# Minibinder replacements against a thioesterase domain-containing protein

The target is a thioesterase domain-containing protein from Sordariomycetes.

Target sequence: MTQKNYTDRDDDPIERAREFLTRDDDERWRAGEWMSTLLPHLNVTSADPSAPARVTFSFTCLDHHCNRLGNLHGGAAATLFDLCTTMPLVLISKPGFWQFLGVTRNLNVSYFRPVPKGEEVVIETEAVQVGKRLATLKGVMRRKRDGEIVSICEHLKANIDPEPKI

Starting binder sequence: GLDAQIAYLQKRMDEVLEAAGQELKELEEELARLEKEGAPESEFEKAREEHRRVQDAYEFEYKALKWMFDNLTEKKKELEAS

Modelled complex:
């Protein structure tokens, strides 16, 4: 498996894309957005593309993620689920197949137990069904210390890839 | 295992770069053509918006894959250093 010829040319489109897509580093990904306060504390611990695709994360609730009671804010949990349940789809998408990752049609979160400041959780996500037009994604957030489910998410996305013309 | 996941993520990143390189190049060429032809401003603005939209989508996808790749690569380094 040798190198591809794209790097042998001055105007190599792949190298131009690489430079462009990595030039800004993580600044736009992290700074100034709701996700940017969560991402530094969210770690990917496995990423399995085998059907059904799964990605697992760890996250530790910190003070600025909490509501007034010292527990993970429901909005922050929903934001974590929105991001995390999309990752199995990112893992298997490609040109011509969910290339643009769709748009959320439903994001349903059920909260069962509080996540206090300092608690570490594991977020397990799966692409349950990925059809041509709809993708059903799921997430489960568990306390790491005892495995108890603290919340779950069902995420329905609609494909927005352009259809080939006639 | 961990090595297979990392290799898969690298392959996915390469695929995104290839697709982005081709599609963004085509959009850049369209912008250049419109400028050379003196196209109406509305046509130029439409092409610029499409270029931005496509660029933003590739950027998100690539950075998400890179995030996963970096996390798993760091995990591998930590395991090997112990």
């Amino acid at each position: 498996m040798t190198q591809k010829n794209y790097t042998d040319r001055d105007d190599d489109p792949i190298e131009r894309a690489r430079e462009f897509l990595t030039r800004d580093d993580d600044e736009r990904w992290r700074a100034g957005e709701w996700m940017s306060t969560l991402l530094p504390h969210l770690n990917v611990t496995s990423a399995d593309p085998s059907a059904p695709a799964r990605v697992t994360f760890s996250f530790t609730c910190l003070d600025h993620h909490c509501n007034r009671l010292g527990n993970l804010h429901g909005g922050a949990a929903a934001t974590l689920f929105d991001l995390c349940t999309t990752m199995p789809l990112v893992l298997i998408s490609k040109p011509g197949f969910w290339q643009f990752l769709g748009v959320t049609r439903n994001l349903n979160v059920s909260y069962f137990r509080p996540v206090p400041k300092g608690e570490e959780v594991v977020i397990e996500t799966e692409a349950v069904q990925v059809g041509k037009r709809l993708a059903t994604l799921k997430g489960v957030m568990r306390r790491k210390r005892d495995g108890e489910i603290v919340s779950i998410c069902e995420h329905l996305k609609a494909n927005i890839d352009p259809e080939p013309k006639i | 295992g961990l090595d297979a996941q990392i290799a898969y993520l690298q392959k996915r990143m390469d695929e995104v770069l290839e697709a982005a390189g081709q599609e963004l190049k085509e959009l850049e060429e369209e912008l250049a053509r419109l400028e050379k032809e003196g196209a109406p401003e509305s046509e130029f603005e439409k092409a610029r918006e499409e270029h931005r939209r496509v660029q933003d989508a590739y950027e998100f996808e690539y950075k998400a894959l890179k995030w996963m790749f970096d996390n798993l690569t760091e995990k591998k380094k930590e395991l090997e250093a112990s």

All structures and binding effects here are computed predictions that still need experimental testing.

## Trial 1: A19K+E23G

Once A19K+E23G is introduced, predicted binding is neither tighter nor weaker. On binder helix 1, Lys19 rests against target Pro95 as alanine did, and Gly23 gives up only a glancing contact with target Gln99. The starting design remains the parent.

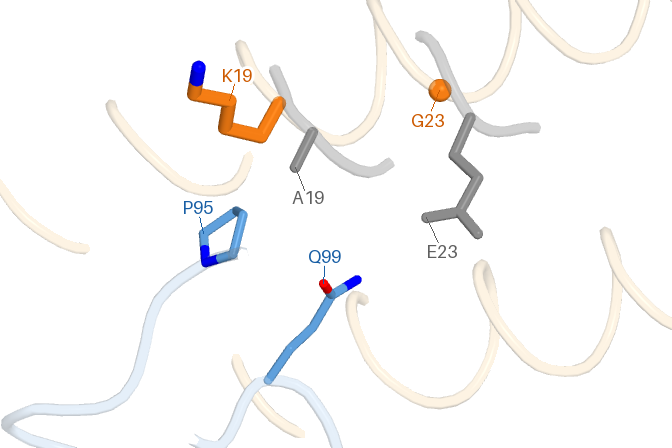
A19K+E23G near target Pro95 and Gln99, with old side chains gray, new ones orange and target residues blue. Here and below, any dashes link polar atoms that lie close in one sampled model; the text follows the consensus of the predictions, so the two can differ.

## Trial 2: R53M+Y58S

Checked in silico, R53M+Y58S looks like an upgrade. On helix 2, Met53 reaches target Phe100, where arginine had no stable partner. Ser58 trades tyrosine's hydrogen bond to target Gln99 for contact with Leu21. Methionine against an aromatic ring is a plausible gain, though neither replacement is tested alone. This variant becomes the parent.

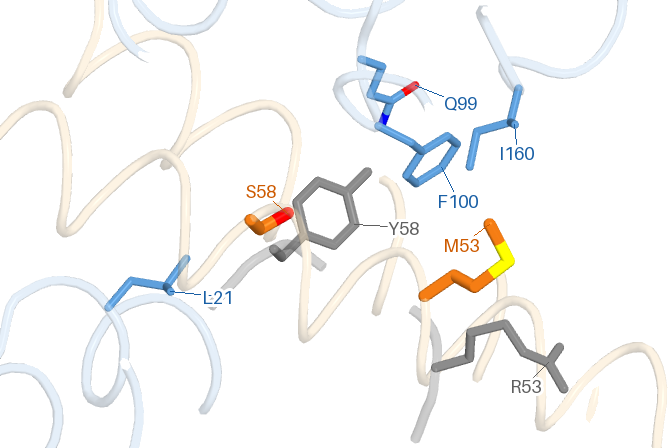
R53M+Y58S with target Leu21, Gln99, Phe100 and Ile160.

## Trial 3: E28L+L72F

E28L+L72F probably impairs binding severely, according to the prediction. Leu28 on helix 1 touches target Tyr6 and Pro13 but cannot keep glutamate's salt bridge to Arg16. Phe72 on helix 2 stays on target Val44 and exchanges Thr45 for Ser46 and Ala47. Either the lost charge or the added bulk could be responsible. The parent stays.

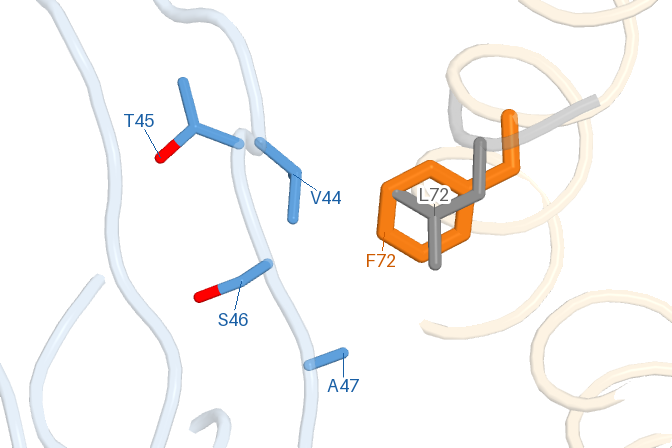
L72F beside target Val44, Thr45, Ser46 and Ala47.

## Trial 4: A64K

Modeling suggests that A64K costs the binder much of its affinity. On helix 2, Lys64 keeps alanine's contact with target Met87 and adds Val90, while binder Phe60 loses target Leu83. Placing a long, charged side chain among nonpolar residues is the likely penalty. The parent keeps alanine.

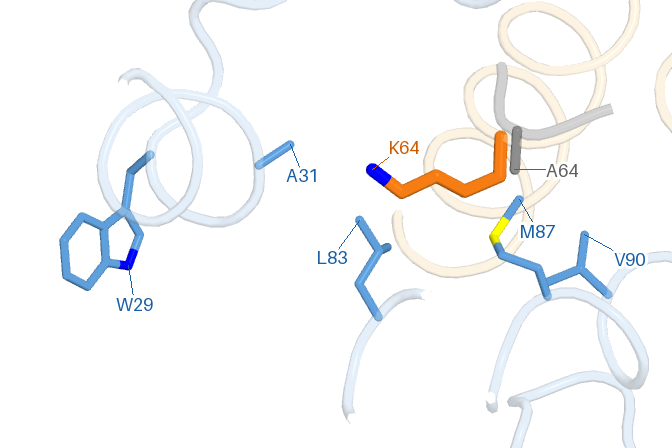
A64K among target Trp29, Leu83, Met87 and Val90.

## Trial 5: L17Y+M53V

The way I read the prediction, L17Y+M53V is a large loss for binding. On helix 1, Leu17 lies against target Arg18 and Thr22, whereas tyrosine meets Pro13 instead. Val53 on helix 2 still touches target Phe100. The tyrosine ring may not fit leucine's place, but the shorter valine could also contribute. Neither is kept.

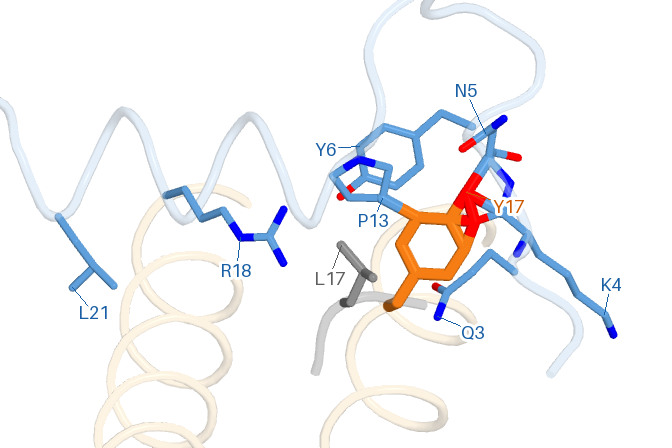
L17Y with target residues including Pro13, Arg18 and Leu21.

## Trial 6: E61N

With E61N in place, the design becomes a weaker predicted binder. On helix 2, glutamate's hydrogen bond to target Ser93 gives way to one from asparagine to the Gln99 backbone. Binder Arg12 and Leu65 lose target Val90, although binder Phe60 and Ala64 gain it. A short polar amide may suit this partly nonpolar site poorly. The parent is unchanged.

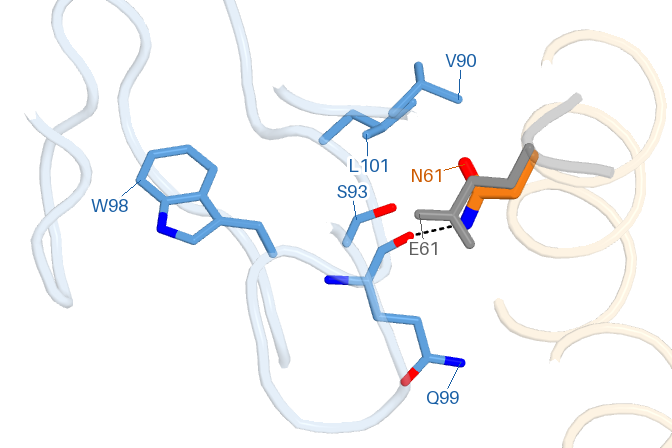
E61N with target Val90, Ser93, Gln99 and Leu101.

## Trial 7: E59W

An in silico check of E59W points to an upgrade. On helix 2, Trp59 retains glutamate's contacts with target Phe20 and Leu21, extends to Asp26, Arg28 and Trp29, and hydrogen-bonds to Asp26. The indole probably suits this mixed patch because it offers both a broad packing face and a hydrogen-bond donor. E59W joins the parent.

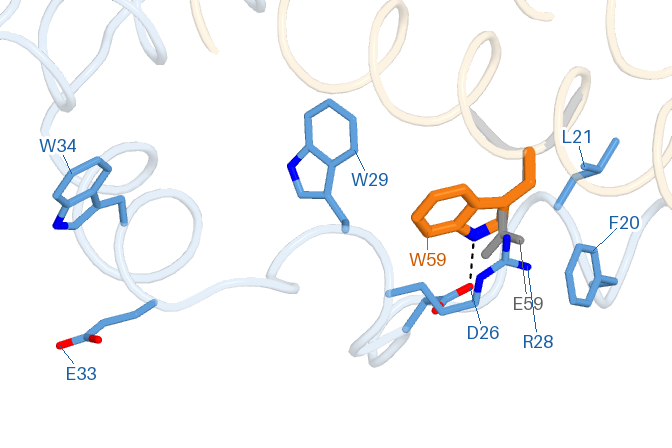
E59W with target Phe20, Leu21, Asp26, Arg28 and Trp29.

## Trial 8: K36R+N71S

K36R+N71S is expected to impair binding. Position 36 on helix 1 loses only a faint touch on target Thr7. On helix 2, Ser71 still meets target Val44 but lacks asparagine's hydrogen bond to that backbone and its contact with Asn43. Serine's shorter reach seems the likelier cause, though it is not isolated. Both are dropped.

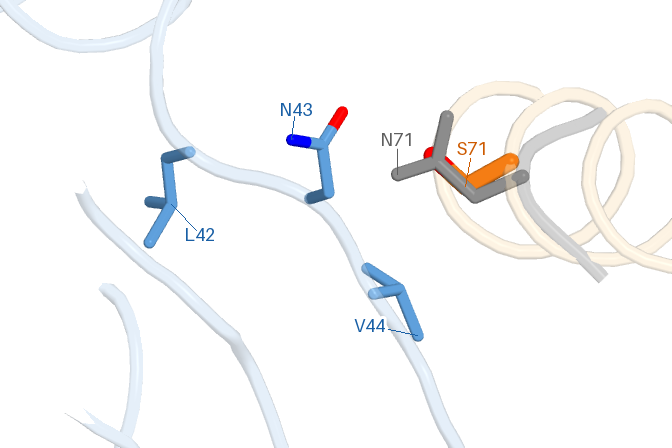
N71S beside target Leu42, Asn43 and Val44.

## Trial 9: K63R+L72N

Modeling suggests a steep loss of affinity upon K63R+L72N. In the parent's helix 2, Lys63 hydrogen-bonds to the target Arg23 backbone and lies against Asp26 and Trp29, while Leu72 covers target Val44 through Ser46. The variant cannot be placed reliably, so its contacts offer no explanation. The parent stands.

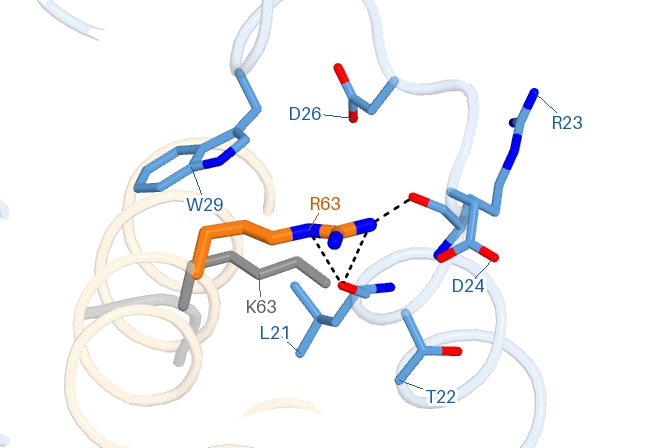
K63R with target residues including Arg23, Asp26 and Trp29.

## Trial 10: A64W

As I see it, A64W is a loss for predicted binding. On helix 2, Trp64 keeps target Trp29 and Met87 and trades Val90 for Leu39 and Leu83. Meanwhile, binder Phe60 loses target Trp29, Met87 and Leu101. The large ring appears to win its contacts by displacing a neighbor one turn away. Alanine stays.

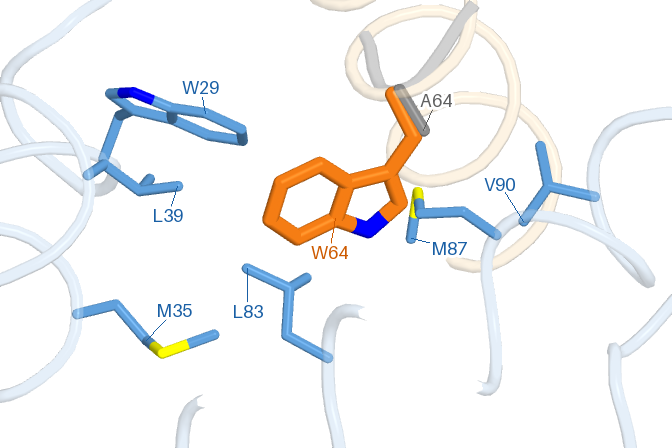
A64W among target Trp29, Leu39, Leu83 and Met87.

## Trial 11: Y8M+E35W

Once Y8M+E35W is introduced, modeled binding becomes far weaker. On helix 1, Tyr8 contacts target Pro49 and hydrogen-bonds to the Leu91 backbone, and Glu35 bonds to the backbone of target Tyr6 and Thr7. The variant shifts position, leaving Met8 on target Phe100 and Pro162 and Trp35 without a lasting partner. The lost bonds may help hold the helix in register. Neither replacement is kept.

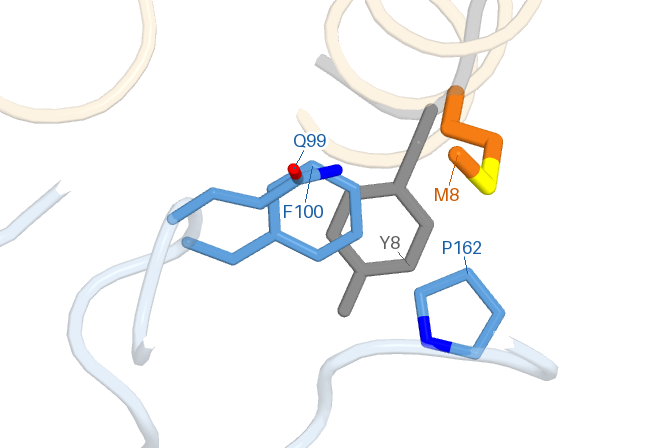
Y8M with target Gln99, Phe100 and Pro162, the parent overlaid on the variant's pose.

## Trial 12: R12G+K25R

Checked in silico, R12G+K25R looks like a major downgrade. On the parent's helix 1, Arg12 hydrogen-bonds to the backbone of target Val90, Leu91 and Ser93, and Lys25 touches target Pro13 and Ile14. No dependable bound arrangement emerges for the variant. Glycine cannot supply those bonds and may loosen the helix, but K25R could share the blame. The parent stays.

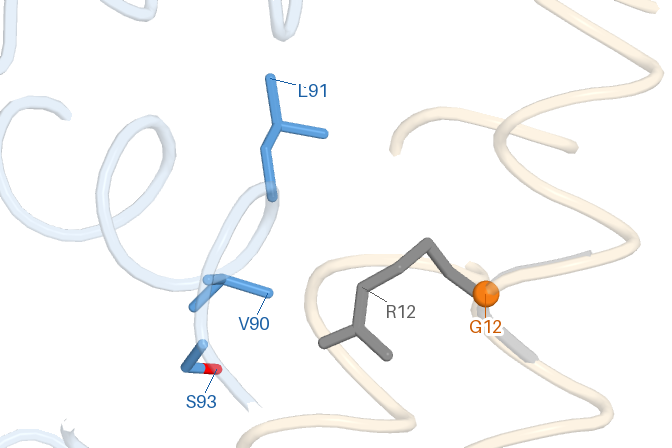
R12G with target Val90, Leu91 and Ser93, the variant overlaid on the parent's pose.

## Trial 13: W59Y+A64Q

W59Y+A64Q probably weakens binding greatly, going by the model. On helix 2, Tyr59 keeps target Phe20 and Leu21 and bonds to the Asp25 backbone, but loses Asp26, Arg28 and Trp29. Gln64 retains alanine's partners, while binder Phe60 loses target Met87 and Leu101. Both reduced ring coverage and crowding may matter. The pair is set aside.

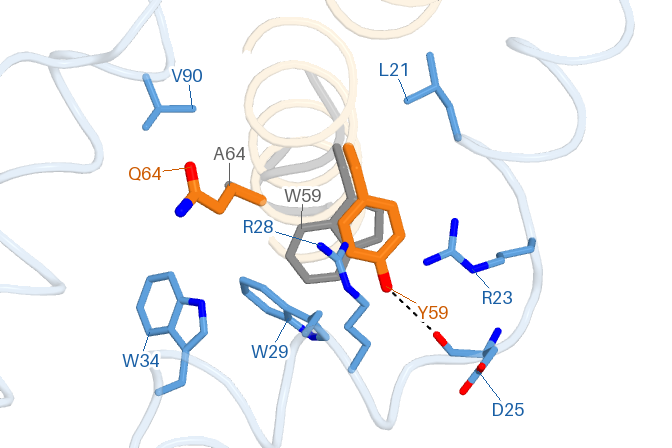
W59Y+A64Q with target Leu21, Asp25, Arg28, Trp29 and Val90.

## Trial 14: A32Q

Modeling suggests that the binder loses a great deal of affinity with A32Q. Ala32 on helix 1 sits against target Tyr6 and Thr7. Glutamine finds no consistent contact, and the binder moves, separating even its distant Gln5 from target Ser46. This close approach may have room only for a small side chain. The parent retains Ala32.

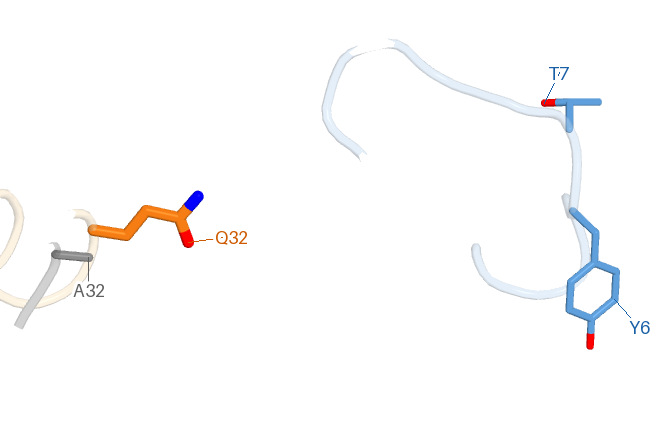
A32Q beside target Tyr6 and Thr7.

## Trial 15: Q55L+N71V

To my eye, Q55L+N71V is a heavy loss for computed binding. On helix 2, Leu55 touches target Phe20 as glutamine did. Val71 preserves contact with target Asn43 and Val44, but its side chain cannot hydrogen-bond to the Val44 backbone. Ser71 lacks the same bond, which suggests that it matters, although both trials include a second replacement. The parent is unchanged.

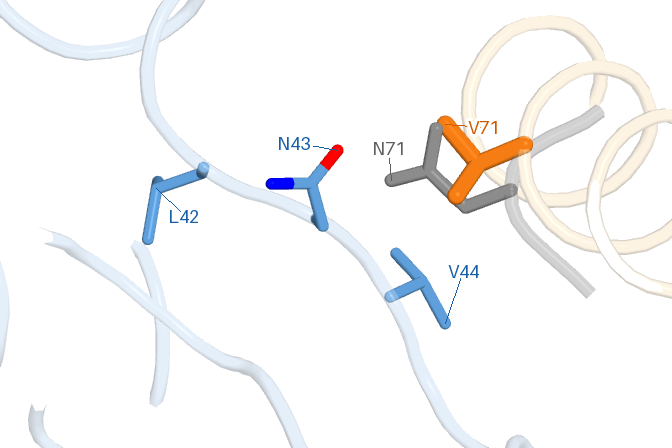
N71V beside target Leu42, Asn43 and Val44.

## Trial 16: Y8L+L72N

Once Y8L+L72N is introduced, the design is predicted to bind far more weakly. Leu8 on helix 1 lacks the hydroxyl that bonds to the target Leu91 backbone, and Asn72 on helix 2 replaces a nonpolar contact with target Val44 through Ser46 by a polar group. The variant's placement is too uncertain to show new contacts or favor either explanation. Both are dropped.

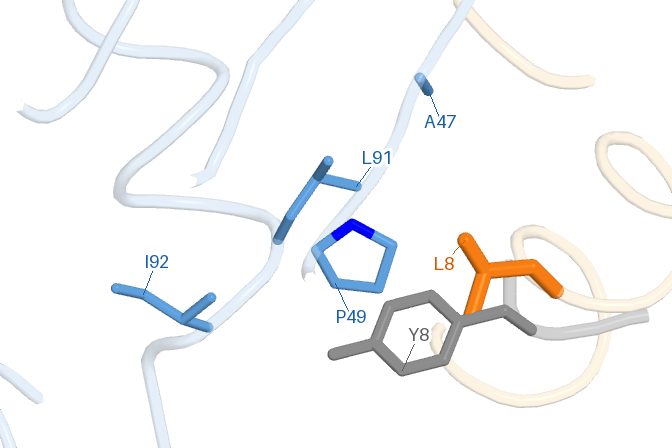
Y8L with target Ala47, Pro49, Leu91 and Ile92.

## Trial 17: E23Q+E61I

Checked in silico, E23Q+E61I looks like an upgrade. Gln23 on helix 1 preserves the hydrogen bond to target Gln99. Ile61 on helix 2 gives up glutamate's bond to target Ser93 and settles against Leu101, while binder Arg12 gains a bond to target Ser93. Taken with E61N, this suggests that nonpolar packing can repay the lost bond where a short amide cannot, though E23Q may contribute. Both are carried forward.

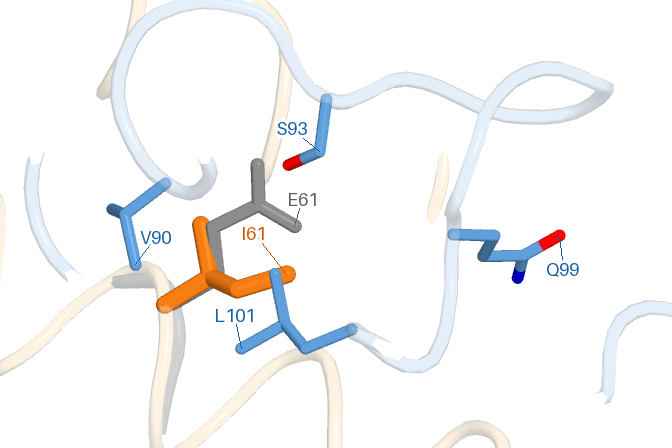
E61I with target Val90, Ser93, Gln99 and Leu101.

## R53M+Y58S+E59W+E23Q+E61I

The best design combines these five replacements and is predicted to bind far better than the start, with a confidently modeled interface.

Final binder sequence: GLDAQIAYLQKRMDEVLEAAGQQLKELEEELARLEKEGAPESEFEKAREEHRMVQDASWFIYKALKWMFDNLTEKKKELEAS

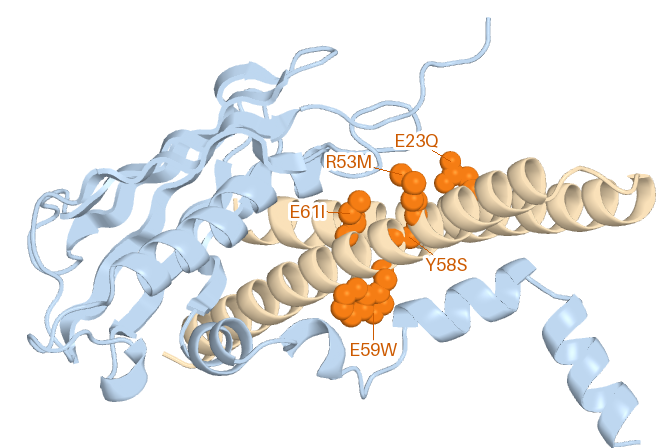
The final complex, with the target pale blue, the binder pale orange and side chains that differ from the start as orange spheres.

## What this target wants from a binder

The predictions favor a largely nonpolar face on binder helix 2. Trp59 covers target Phe20, Arg28 and Trp29, and is the only gain traced to a single replacement. Binder Phe60, Trp67 and Met68, never varied, gather around target Met87. Hydrophobic Met53 and Ile61 meet target Phe100 and Leu101 respectively, though each arrives with a second replacement.

Around that face, the models favor side chains that hydrogen-bond to the target backbone: binder Tyr8 to target Leu91, Arg12 to target Val90, Leu91 and Ser93, Lys63 to target Leu21 and Arg23, and Asn71 to target Val44. They also support keeping binder Leu17, Leu72 and an acidic Glu28 opposite target Arg16. The evidence for all of these comes from paired replacements.

The clearest thing to avoid is enlarging binder Ala32 or Ala64, since every larger residue tried there lowers predicted binding, even when it reaches more of the target.